# Antibody variants against a BrnT family toxin

A tyrosine on a loop of the BrnT family toxin lies among several heavy-chain side chains of the antibody Fv examined here. All structures and binding effects are computational predictions, with no experimental measurements behind them.

Target sequence: MTESLTHLFAGISEFGWNPPKRESNLIDHKIDFAHVRQIFDGYIFVRRSDRHGEIRYQIFGYLEGREVAVACTIRGTFCHIISARRARKDERRKYYDRL

Starting Fv: VH: EVQLVESGGGLVQPGGSLRLSCAASGFTFSNFKMNWVRQAPGKGLEWVGEIRVKPLGYTTHYAESVKGRFTISRDDSKNSLYLQMNSLKTEDTAVYYCARLIPPAIKRSKIYFESDPWGQGTTVTVSS VL: DIVMTQTPLSLSVTPGQPASISCKSSQSLVDDFGTTTLNWVLQKPGQSPQRLIYEVSIRISGVPDRFSGSGSGTDFTLKISRVEAEDVGVYYCMQNRKLITFGQGTKLEIK

Folding the sequences together gives this model.
């Protein structure tokens, strides 16, 4: 029986990332991985986004006045952040349509 | 406490107009799309239409039965939702509810299952 | 529009006995996020509607565990394991994958 993605992310307690990627993401997208956990203070929506045989997820949420899309992998209660960017126009539309 | 309160219902003749209001409190109204749902006497629930949020241009969608006659608007500064009903027909007689109808969300590693706030409804009677 | 079809439209149940309500949709209710956007709504006599279940099977806070939802794709079921007097009312399935539509409603009565 497949559990919902919402329940999967409710168990997340730790976050990590590649430090060079944190720096480049901050420069390129103006989003600091260290702040990404704040999206869990509000409404999030998750979809699976596999890449090259690796299970990945996209988290859509609200961070510091912006709708963001966060790419990550999950191991148990650990969320590894791969990238974080402003949500695209179509993604923002879908985010608000679910609210 | 989340609350929605409808008002503006009443008796009106066919072909007439009426404007309903919905006052919202207890949540950040401007973040959520809003819906109108109606229920004719002795009948089931019928979705009337929606209005989306400012980032989506306040766009609206309507059930075919009311398209062209009803207009939904909102005033985020007053936490208010409106339904302008024109060219009313006897089949528009119903209790009108405003409703948010959002999915649940996660907050701080806790699943938050927010109950759907529905108002008490306001009665519109269209008869000659 | 997505058509929601409920059966039965009326149900009379002895207290303590189970009840089952079927809902079928004309299209899949699975959205772009993999969520099956099927909800169950109850309207008790003289009251406004209230959501009981979202995402097929997940109960809203405060809803007793005697209510359970199941199904997938286009076929869904609401079950009440042991009907109580407070359960009387009209039950609607509702989809919000696209523009919201409701089933016709199933009136539950105690006999």
């Amino acid at each position: 029986m497949t559990e919902s993605l919402t329940h999967l992310f409710a168990g997340i307690s730790e976050f990590g990332w590649n430090p060079p990627k944190r720096e480049s993401n901050l420069i390129d997208h103006k989003i600091d991985f260290a702040h990404v956990r704040q999206i869990f203070d509000g409404y999030i929506f998750v979809r699976r986004s596999d890449r090259h045989g690796e299970i990945r997820y996209q988290i859509f949420g609200y961070l510091e006045g912006r709708e963001v899309a966060v790419a990550c992998t999950i191991r148990g209660t650990f969320c590894h952040i791969i990238s974080a960017r402003r949500a695209r126009k179509d993604e923002r539309r879908k985010y608000y349509d679910r609210l | 406490e989340v609350q929605l309160v409808e008002s503006g219902g009443g008796l009106v003749q066919p072909g007439g107009s009426l404007r309903l209001s919905c006052a919202a409190s207890g949540f950040t109204f401007s973040n959520f799309k809003m819906n109108w749902v109606r229920q004719a006497p002795g009948k089931g629930l019928e979705w009337v239409g929606e209005i989306r949020v400012k980032p989506l241009g306040y766009t609206t969608h309507y059930a075919e039965s009311v398209k062209g006659r009803f207009t939904i608007s909102r005033d985020d500064s007053k936490n208010s939702l409106y339904l302008q009903m024109n060219s009313l027909k006897t089949e528009d007689t119903a209790v009108y509810y405003c409703a948010r109808l959002i999915p649940p969300a996660i907050k701080r590693s806790k699943i938050y299952f927010e109950s759907d706030p529905w108002g008490q409804g306001t009665t519109v009677t269209v008869s000659s | 529009d997505i058509v929601m079809t409920q059966t039965p439209l009326s149900l009379s149940v002895t207290p303590g006995q189970p009840a089952s309500i079927s809902c079928k949709s004309s299209q899949s209710l699975v959205d772009d996020f993999g969520t099956t956007t099927l909800n169950w709504v109850l309207q008790k006599p003289g009251q406004s509607p209230q959501r009981l279940i979202y995402e097929v099977s997940i109960r809203i806070s405060g809803v007793p565990d005697r209510f359970s939802g199941s199904g997938s794709g286009t076929d869904f079921t609401l079950k009440i394991s042991r009907v109580e007097a407070e359960d009387v009312g009209v039950y609607y399935c509702m989809q919000n994958r696209k523009l919201i539509t409701f089933g016709q409603g199933t009136k539950l009565e105690i006999k």

Numbering is sequential along each chain. Binder residues are marked heavy or light, and all others belong to the target. Each candidate is compared with the parent sequence, the best design up to that point.

## The flanks of the site

The first candidate has glutamine in place of heavy Arg52, tryptophan in place of heavy Pro103, arginine in place of heavy Lys107 and tryptophan in place of light Asp31. The originals respectively form a salt bridge with target Asp97, rest on Phe45, Arg98 and Leu99, lie against Asp41 and Gly42, and pair with Arg98. Predicted affinity stays about level, and the parent is kept. Heavy Gln52 hydrogen-bonds to Asp97, heavy Arg107 bonds to the Asp41 backbone, and both tryptophans meet Arg98, perhaps offsetting the lost salt bridges.

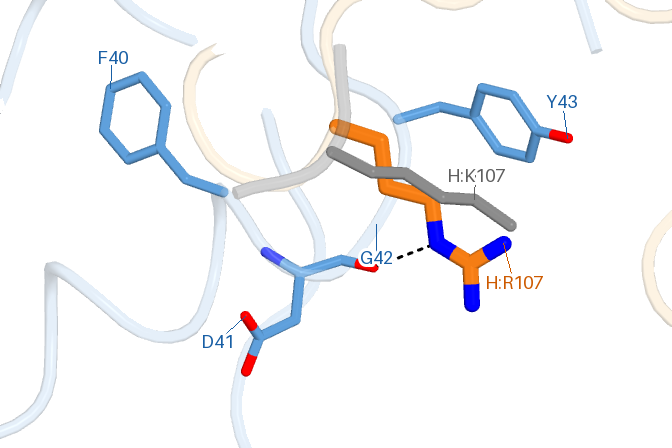
Arginine (orange) in place of heavy Lys107 (gray), with target Phe40 through Tyr43 in blue. Here and below, any dashes link polar atoms that lie close in one sampled model; the discussion ignores those that don't recur across predictions.

Tyrosine in place of light Phe33 alters a ring lodged among target Arg47, Phe60, Lys94 and Arg98. The swap weakens predicted binding. No reliable pose emerges, but the added hydroxyl may be hard to accommodate there.

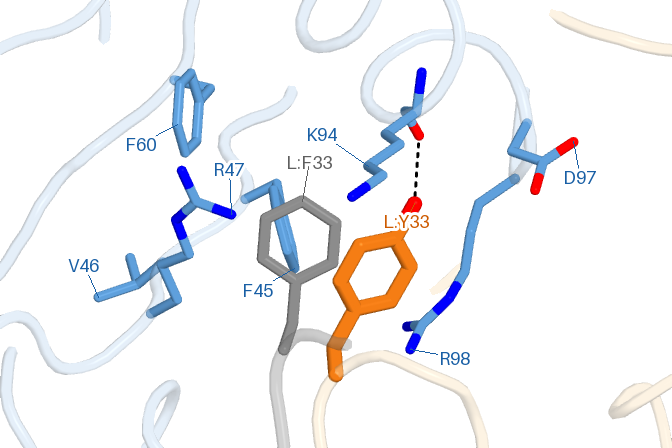
Tyrosine in place of light Phe33, near target Arg47, Phe60, Lys94 and Arg98.

Asparagine in place of heavy Arg52 changes the partner of target Asp97, which also sits near the like-charged Arg93. The computed verdict is detrimental. The pose is uncertain, though asparagine may be too short to reach Asp97 as glutamine does.

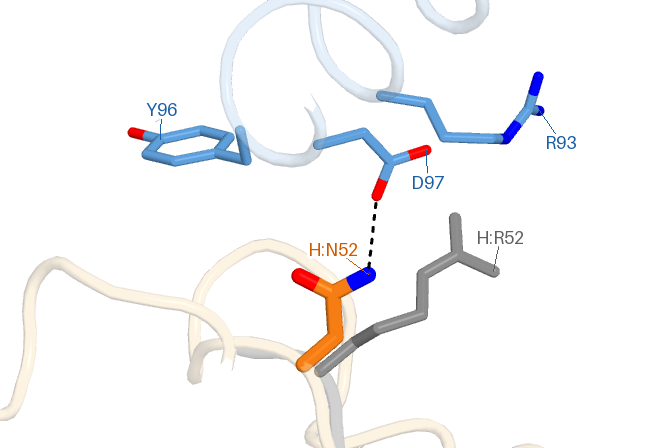
Asparagine in place of heavy Arg52, beside target Arg93, Tyr96 and Asp97.

The next candidate has, in the heavy chain, tyrosine in place of both Arg52 and Arg108, alanine in place of Val53 and asparagine in place of Lys107. Together the originals contact target Asp97, Tyr96 and the Phe40–Gly42 stretch. With these swaps, the modelled Fv plausibly binds worse. Its placement is unresolved, and no single swap can be blamed.

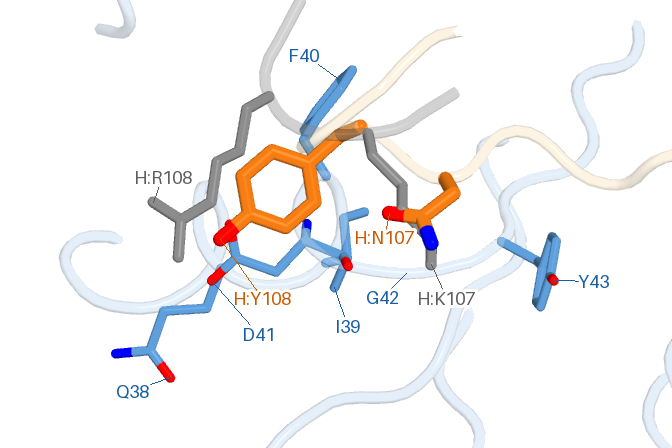
Tyrosine in place of heavy Arg108 and asparagine in place of heavy Lys107, overlaid on the parent pose near target Phe40 through Tyr43.

Tyrosine in place of heavy Arg52, the partner of Asp97, now appears alone. Predicted binding roughly holds, and the parent stays. The ring lies against Arg93 and Tyr96 and hydrogen-bonds to Asp97, while heavy Lys33 gains a salt bridge to that aspartate. Reach thus seems to matter more than charge, and the preceding loss probably involves the other swaps.

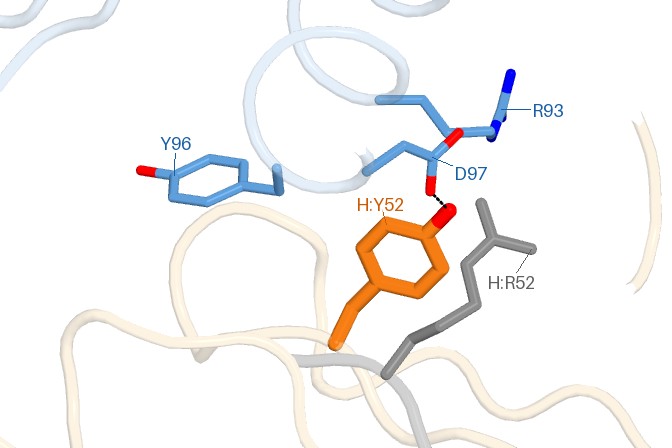
Tyrosine in place of heavy Arg52, with target Arg93, Tyr96 and Asp97.

Tyrosine in place of heavy Leu56 enlarges a side chain resting on target Arg93 and Tyr96. This weakens computed binding. Without a dependable pose, crowding against the helix is only a possible cause.

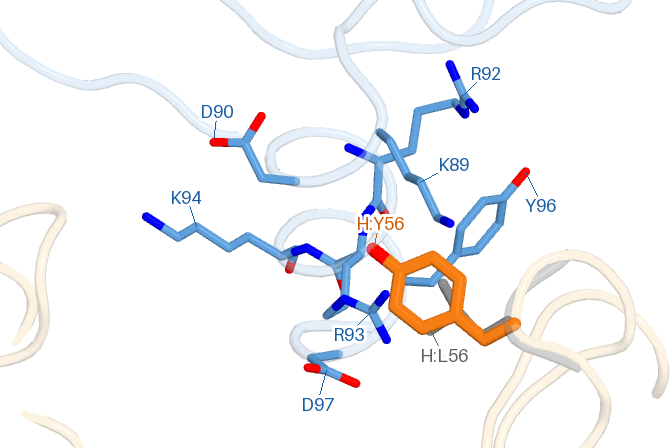
Tyrosine in place of heavy Leu56, overlaid on the parent pose beside target Arg93 and Tyr96.

## Heavy CDR3 and its surroundings

Leucine in place of heavy Lys107 alters the contact with target Asp41 and Gly42. Predicted affinity falls below that of the parent sequence. The new contacts are uncertain, but a positive charge near Asp41 may be useful, consistent with the earlier tolerance of arginine.

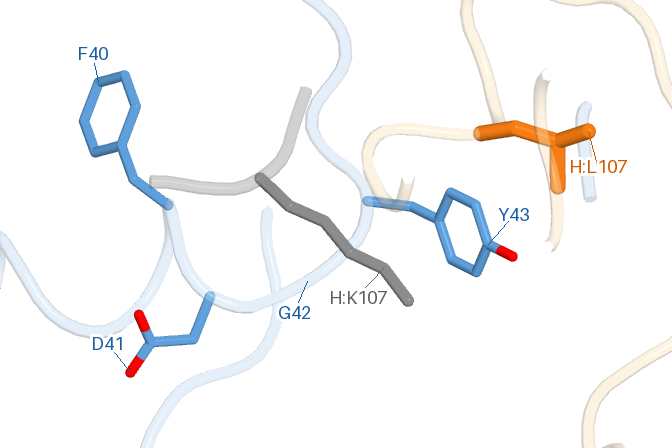
Leucine in place of heavy Lys107, overlaid on the parent pose near target Asp41 and Gly42.

Glycine in place of heavy Ser109 replaces a side chain that hydrogen-bonds to the target Ile12 backbone. The computed verdict is beneficial, and this becomes the parent sequence. Glycine only grazes Ala10 and Gly11, and heavy Arg108 loses its backbone bond to Phe40, but heavy Pro103 gains contact with Tyr43 and heavy Ala105 with Gly42. Added backbone freedom may let the loop settle more comfortably.

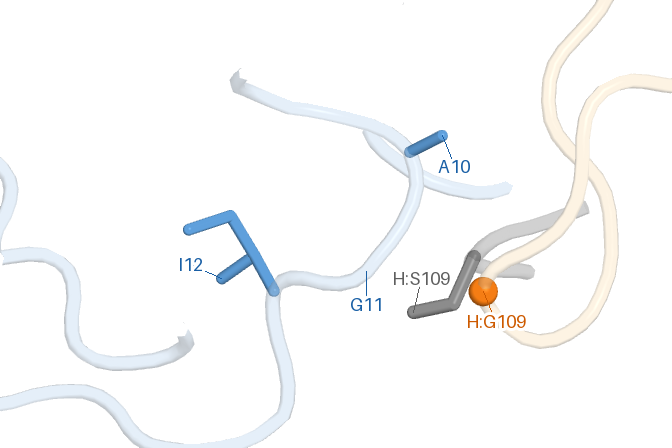
Glycine in place of heavy Ser109, beside target Ala10, Gly11 and Ile12.

Another candidate combines serine in place of heavy Val53, lysine in place of heavy Ile102, tyrosine in place of heavy Phe113 and asparagine in place of light Ile58. The valine touches target Tyr96, the heavy isoleucine Tyr43 and the light isoleucine His7, while the phenylalanine has no steady partner. The modelled Fv plausibly binds better, and all four swaps are carried forward. Heavy Lys102 still meets Tyr43, the serine and asparagine make less contact than their predecessors, and heavy Tyr113 has no steady contact. Heavy Lys33 gains a backbone bond to Leu99, which may help, but no swap can be credited alone.

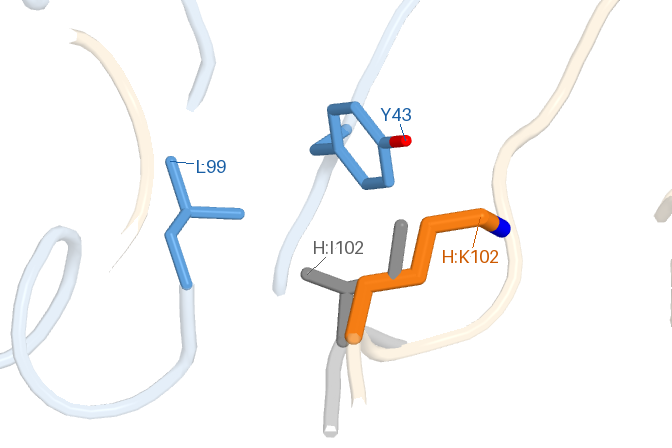
Lysine in place of heavy Ile102, with target Tyr43 and Leu99.

## Light CDR1 and the heavy-chain loops

Glutamate in place of light Asp31 lengthens a residue that both lies against target Arg98 and pairs with its charge. Predicted binding worsens. The salt bridge survives but the packing does not, suggesting that close fit matters as well as charge.

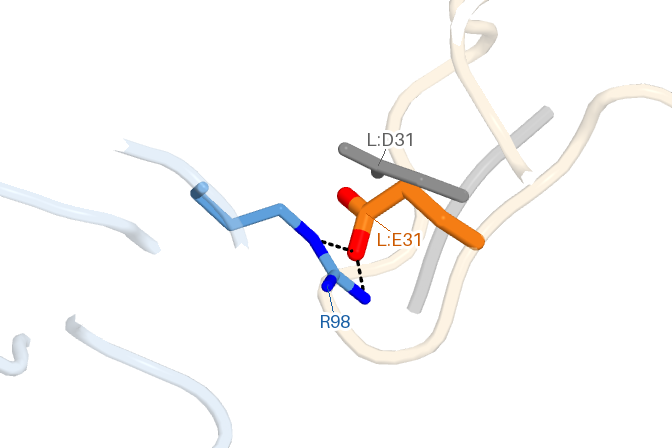
Glutamate in place of light Asp31, facing target Arg98.

The following candidate has glutamate in place of heavy Arg52, asparagine in place of heavy Ser53, tyrosine in place of heavy Ile106 and histidine in place of light Gly34. The arginine pairs with target Asp97, and the isoleucine contacts Phe40, Ile44 and the Gly42 backbone. The serine skims Tyr96 and the glycine Thr2 through Ser4. Predicted affinity drops far below the parent's. The Fv adopts a different pose, with heavy Glu52 paired to Arg93 and heavy Tyr106 at Tyr43 and Arg98. Charge reversal and added bulk could each contribute.

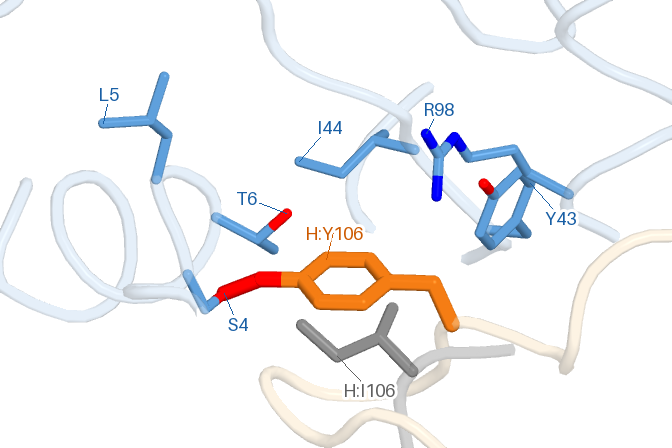
Tyrosine in place of heavy Ile106, with the parent overlaid on the candidate's pose near target Tyr43 and Arg98.

Isoleucine in place of heavy Pro104 changes a residue that only brushes target Tyr43. The swap greatly weakens predicted binding. Isoleucine finds no steady partner, heavy Ile106 loses its backbone bond to Gly42, and light Asp31 no longer lies against Arg98. The proline probably holds the loop in shape.

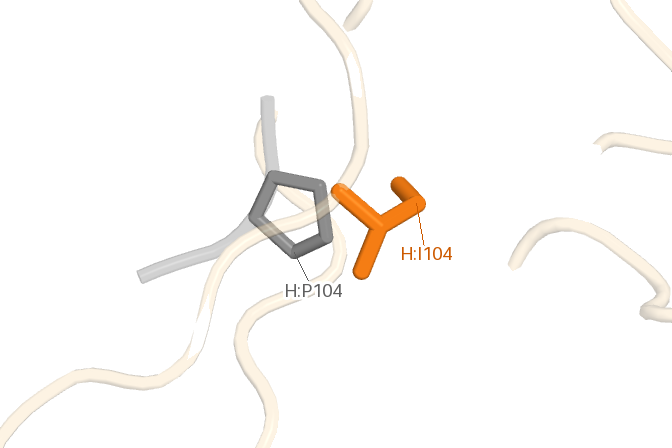
Isoleucine in place of heavy Pro104, with no target residue near enough to draw.

A heavy-chain candidate carries glycine in place of Ser53, tryptophan in place of Pro55, leucine in place of Ile106 and arginine in place of Gly109. The first two originals border target Tyr96, the isoleucine meets Phe40, Gly42 and Ile44, and the glycine bonds to the Gly11 backbone. The computed verdict is strongly detrimental. Tryptophan and leucine keep the old contacts, while heavy Arg109 loses the Gly11 bond, touches Phe15 and approaches Arg37. Charge repulsion and lost flexibility are plausible causes, though neither is isolated.

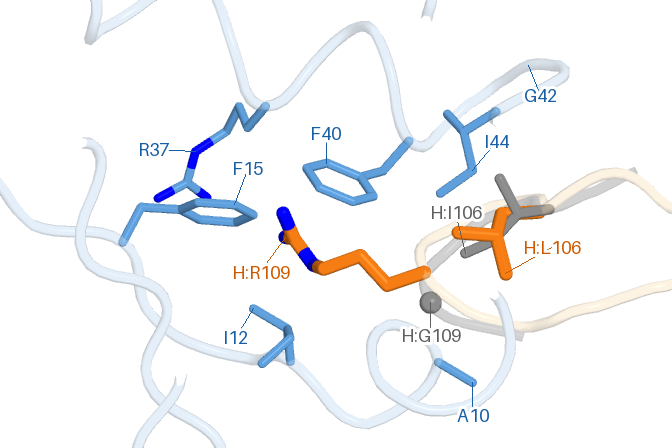
Leucine in place of heavy Ile106 and arginine in place of heavy Gly109, near target Phe15, Arg37, Phe40 and Ile44.

Isoleucine in place of heavy Asn31 alters a glancing contact with target Tyr96 and Leu99. With this swap, the modelled Fv plausibly binds better and becomes the parent sequence. Isoleucine touches the same residues just as lightly, so the contacts do not explain the gain.

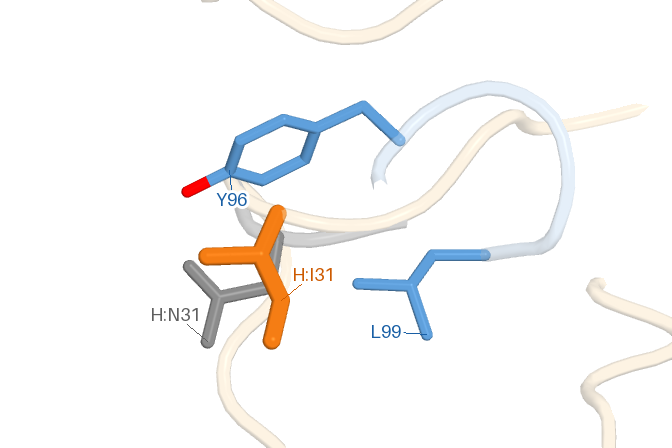
Isoleucine in place of heavy Asn31, near target Tyr96 and Leu99.

Lysine in place of light Phe33 replaces the ring now seated among target Phe45, Phe60, Lys94 and Arg98. Predicted binding worsens sharply. Lysine keeps only the contact with the like-charged Arg98, and light Asp32 loses its salt bridge to Lys94. Lost aromatic packing and repulsion likely act together.

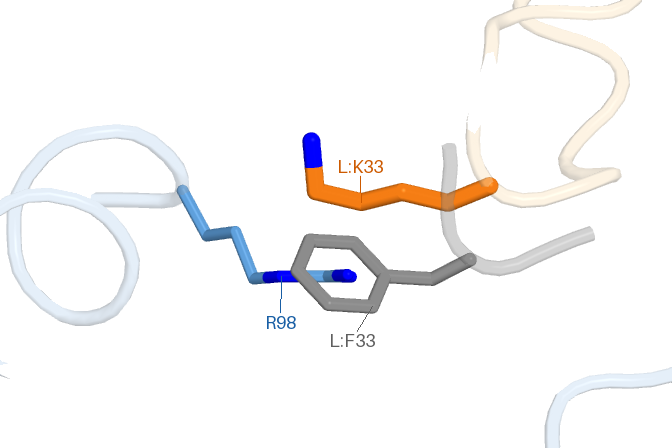
Lysine in place of light Phe33, with the parent overlaid on the candidate's pose beside target Arg98.

A further candidate has arginine in place of heavy Ser53, tryptophan in place of heavy Pro103, tyrosine in place of heavy Ile106 and histidine in place of light Asp32. The serine skims target Tyr96, and the proline meets Tyr43, Phe45, Arg98 and Leu99. The isoleucine contacts Thr6, Phe40, Gly42 and Ile44, and the aspartate pairs with Lys94. Predicted affinity is greatly diminished, and no trustworthy pose results. Both candidates bearing heavy Tyr106 fare very poorly, which casts suspicion on that swap without isolating it.

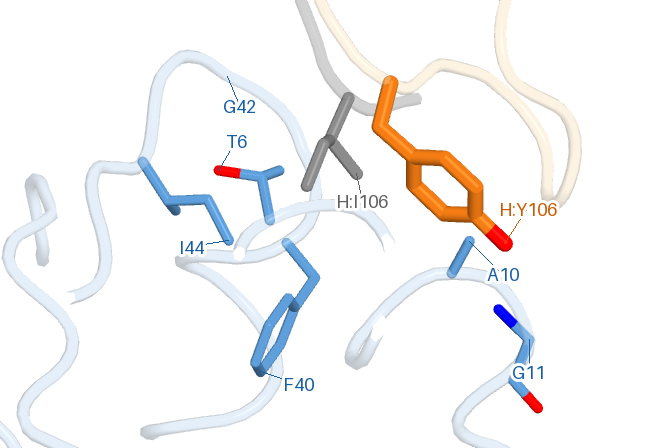
Tyrosine in place of heavy Ile106, overlaid on the parent pose among target Thr6, Phe40, Gly42 and Ile44.

## The whole interface

The best design carries heavy Ile31, Ser53, Lys102, Gly109 and Tyr113 with light Asn58. It is predicted to bind far better than the start, through a confidently modelled interface.

Final Fv: VH: EVQLVESGGGLVQPGGSLRLSCAASGFTFSIFKMNWVRQAPGKGLEWVGEIRSKPLGYTTHYAESVKGRFTISRDDSKNSLYLQMNSLKTEDTAVYYCARLKPPAIKRGKIYYESDPWGQGTTVTVSS VL: DIVMTQTPLSLSVTPGQPASISCKSSQSLVDDFGTTTLNWVLQKPGQSPQRLIYEVSNRISGVPDRFSGSGSGTDFTLKISRVEAEDVGVYYCMQNRKLITFGQGTKLEIK

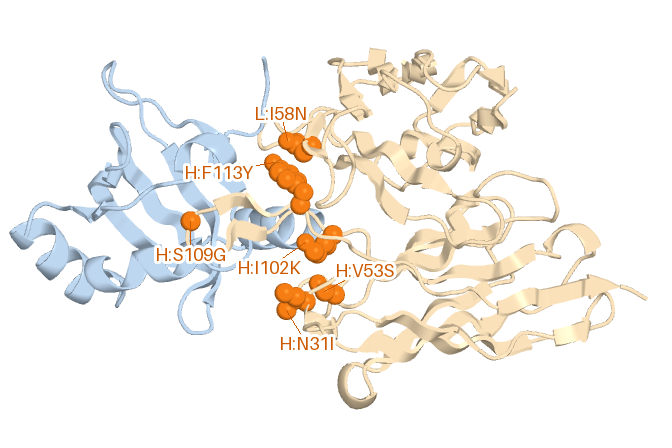
The final complex, with the target pale blue, the binder pale orange and side chains that differ from the start as orange spheres.

The predictions favor a heavy CDR3 shaped around target Tyr43 and its neighbors. Heavy Phe32, Lys102, Pro103 and Ala105 surround that ring, and aliphatic heavy Ile106 fits against Phe40 and Ile44. Rigid heavy Pro104 and flexible heavy Gly109 appear to support the loop's backbone hydrogen bonds.

Along the charged target helix, they favor a residue at heavy position 52 long enough to bond with Asp97, leucine at heavy 56, and aspartates at light 31 and 32 facing Arg98 and Lys94. Light 33 is best as phenylalanine, against Phe45 and Phe60. They disfavor added polarity at light 33, a longer acid at light 31, tyrosine at heavy 56, leucine at heavy 107 and loss of heavy Pro104. Less certainly, they also disfavor tyrosine at heavy 106 and arginine at heavy 109.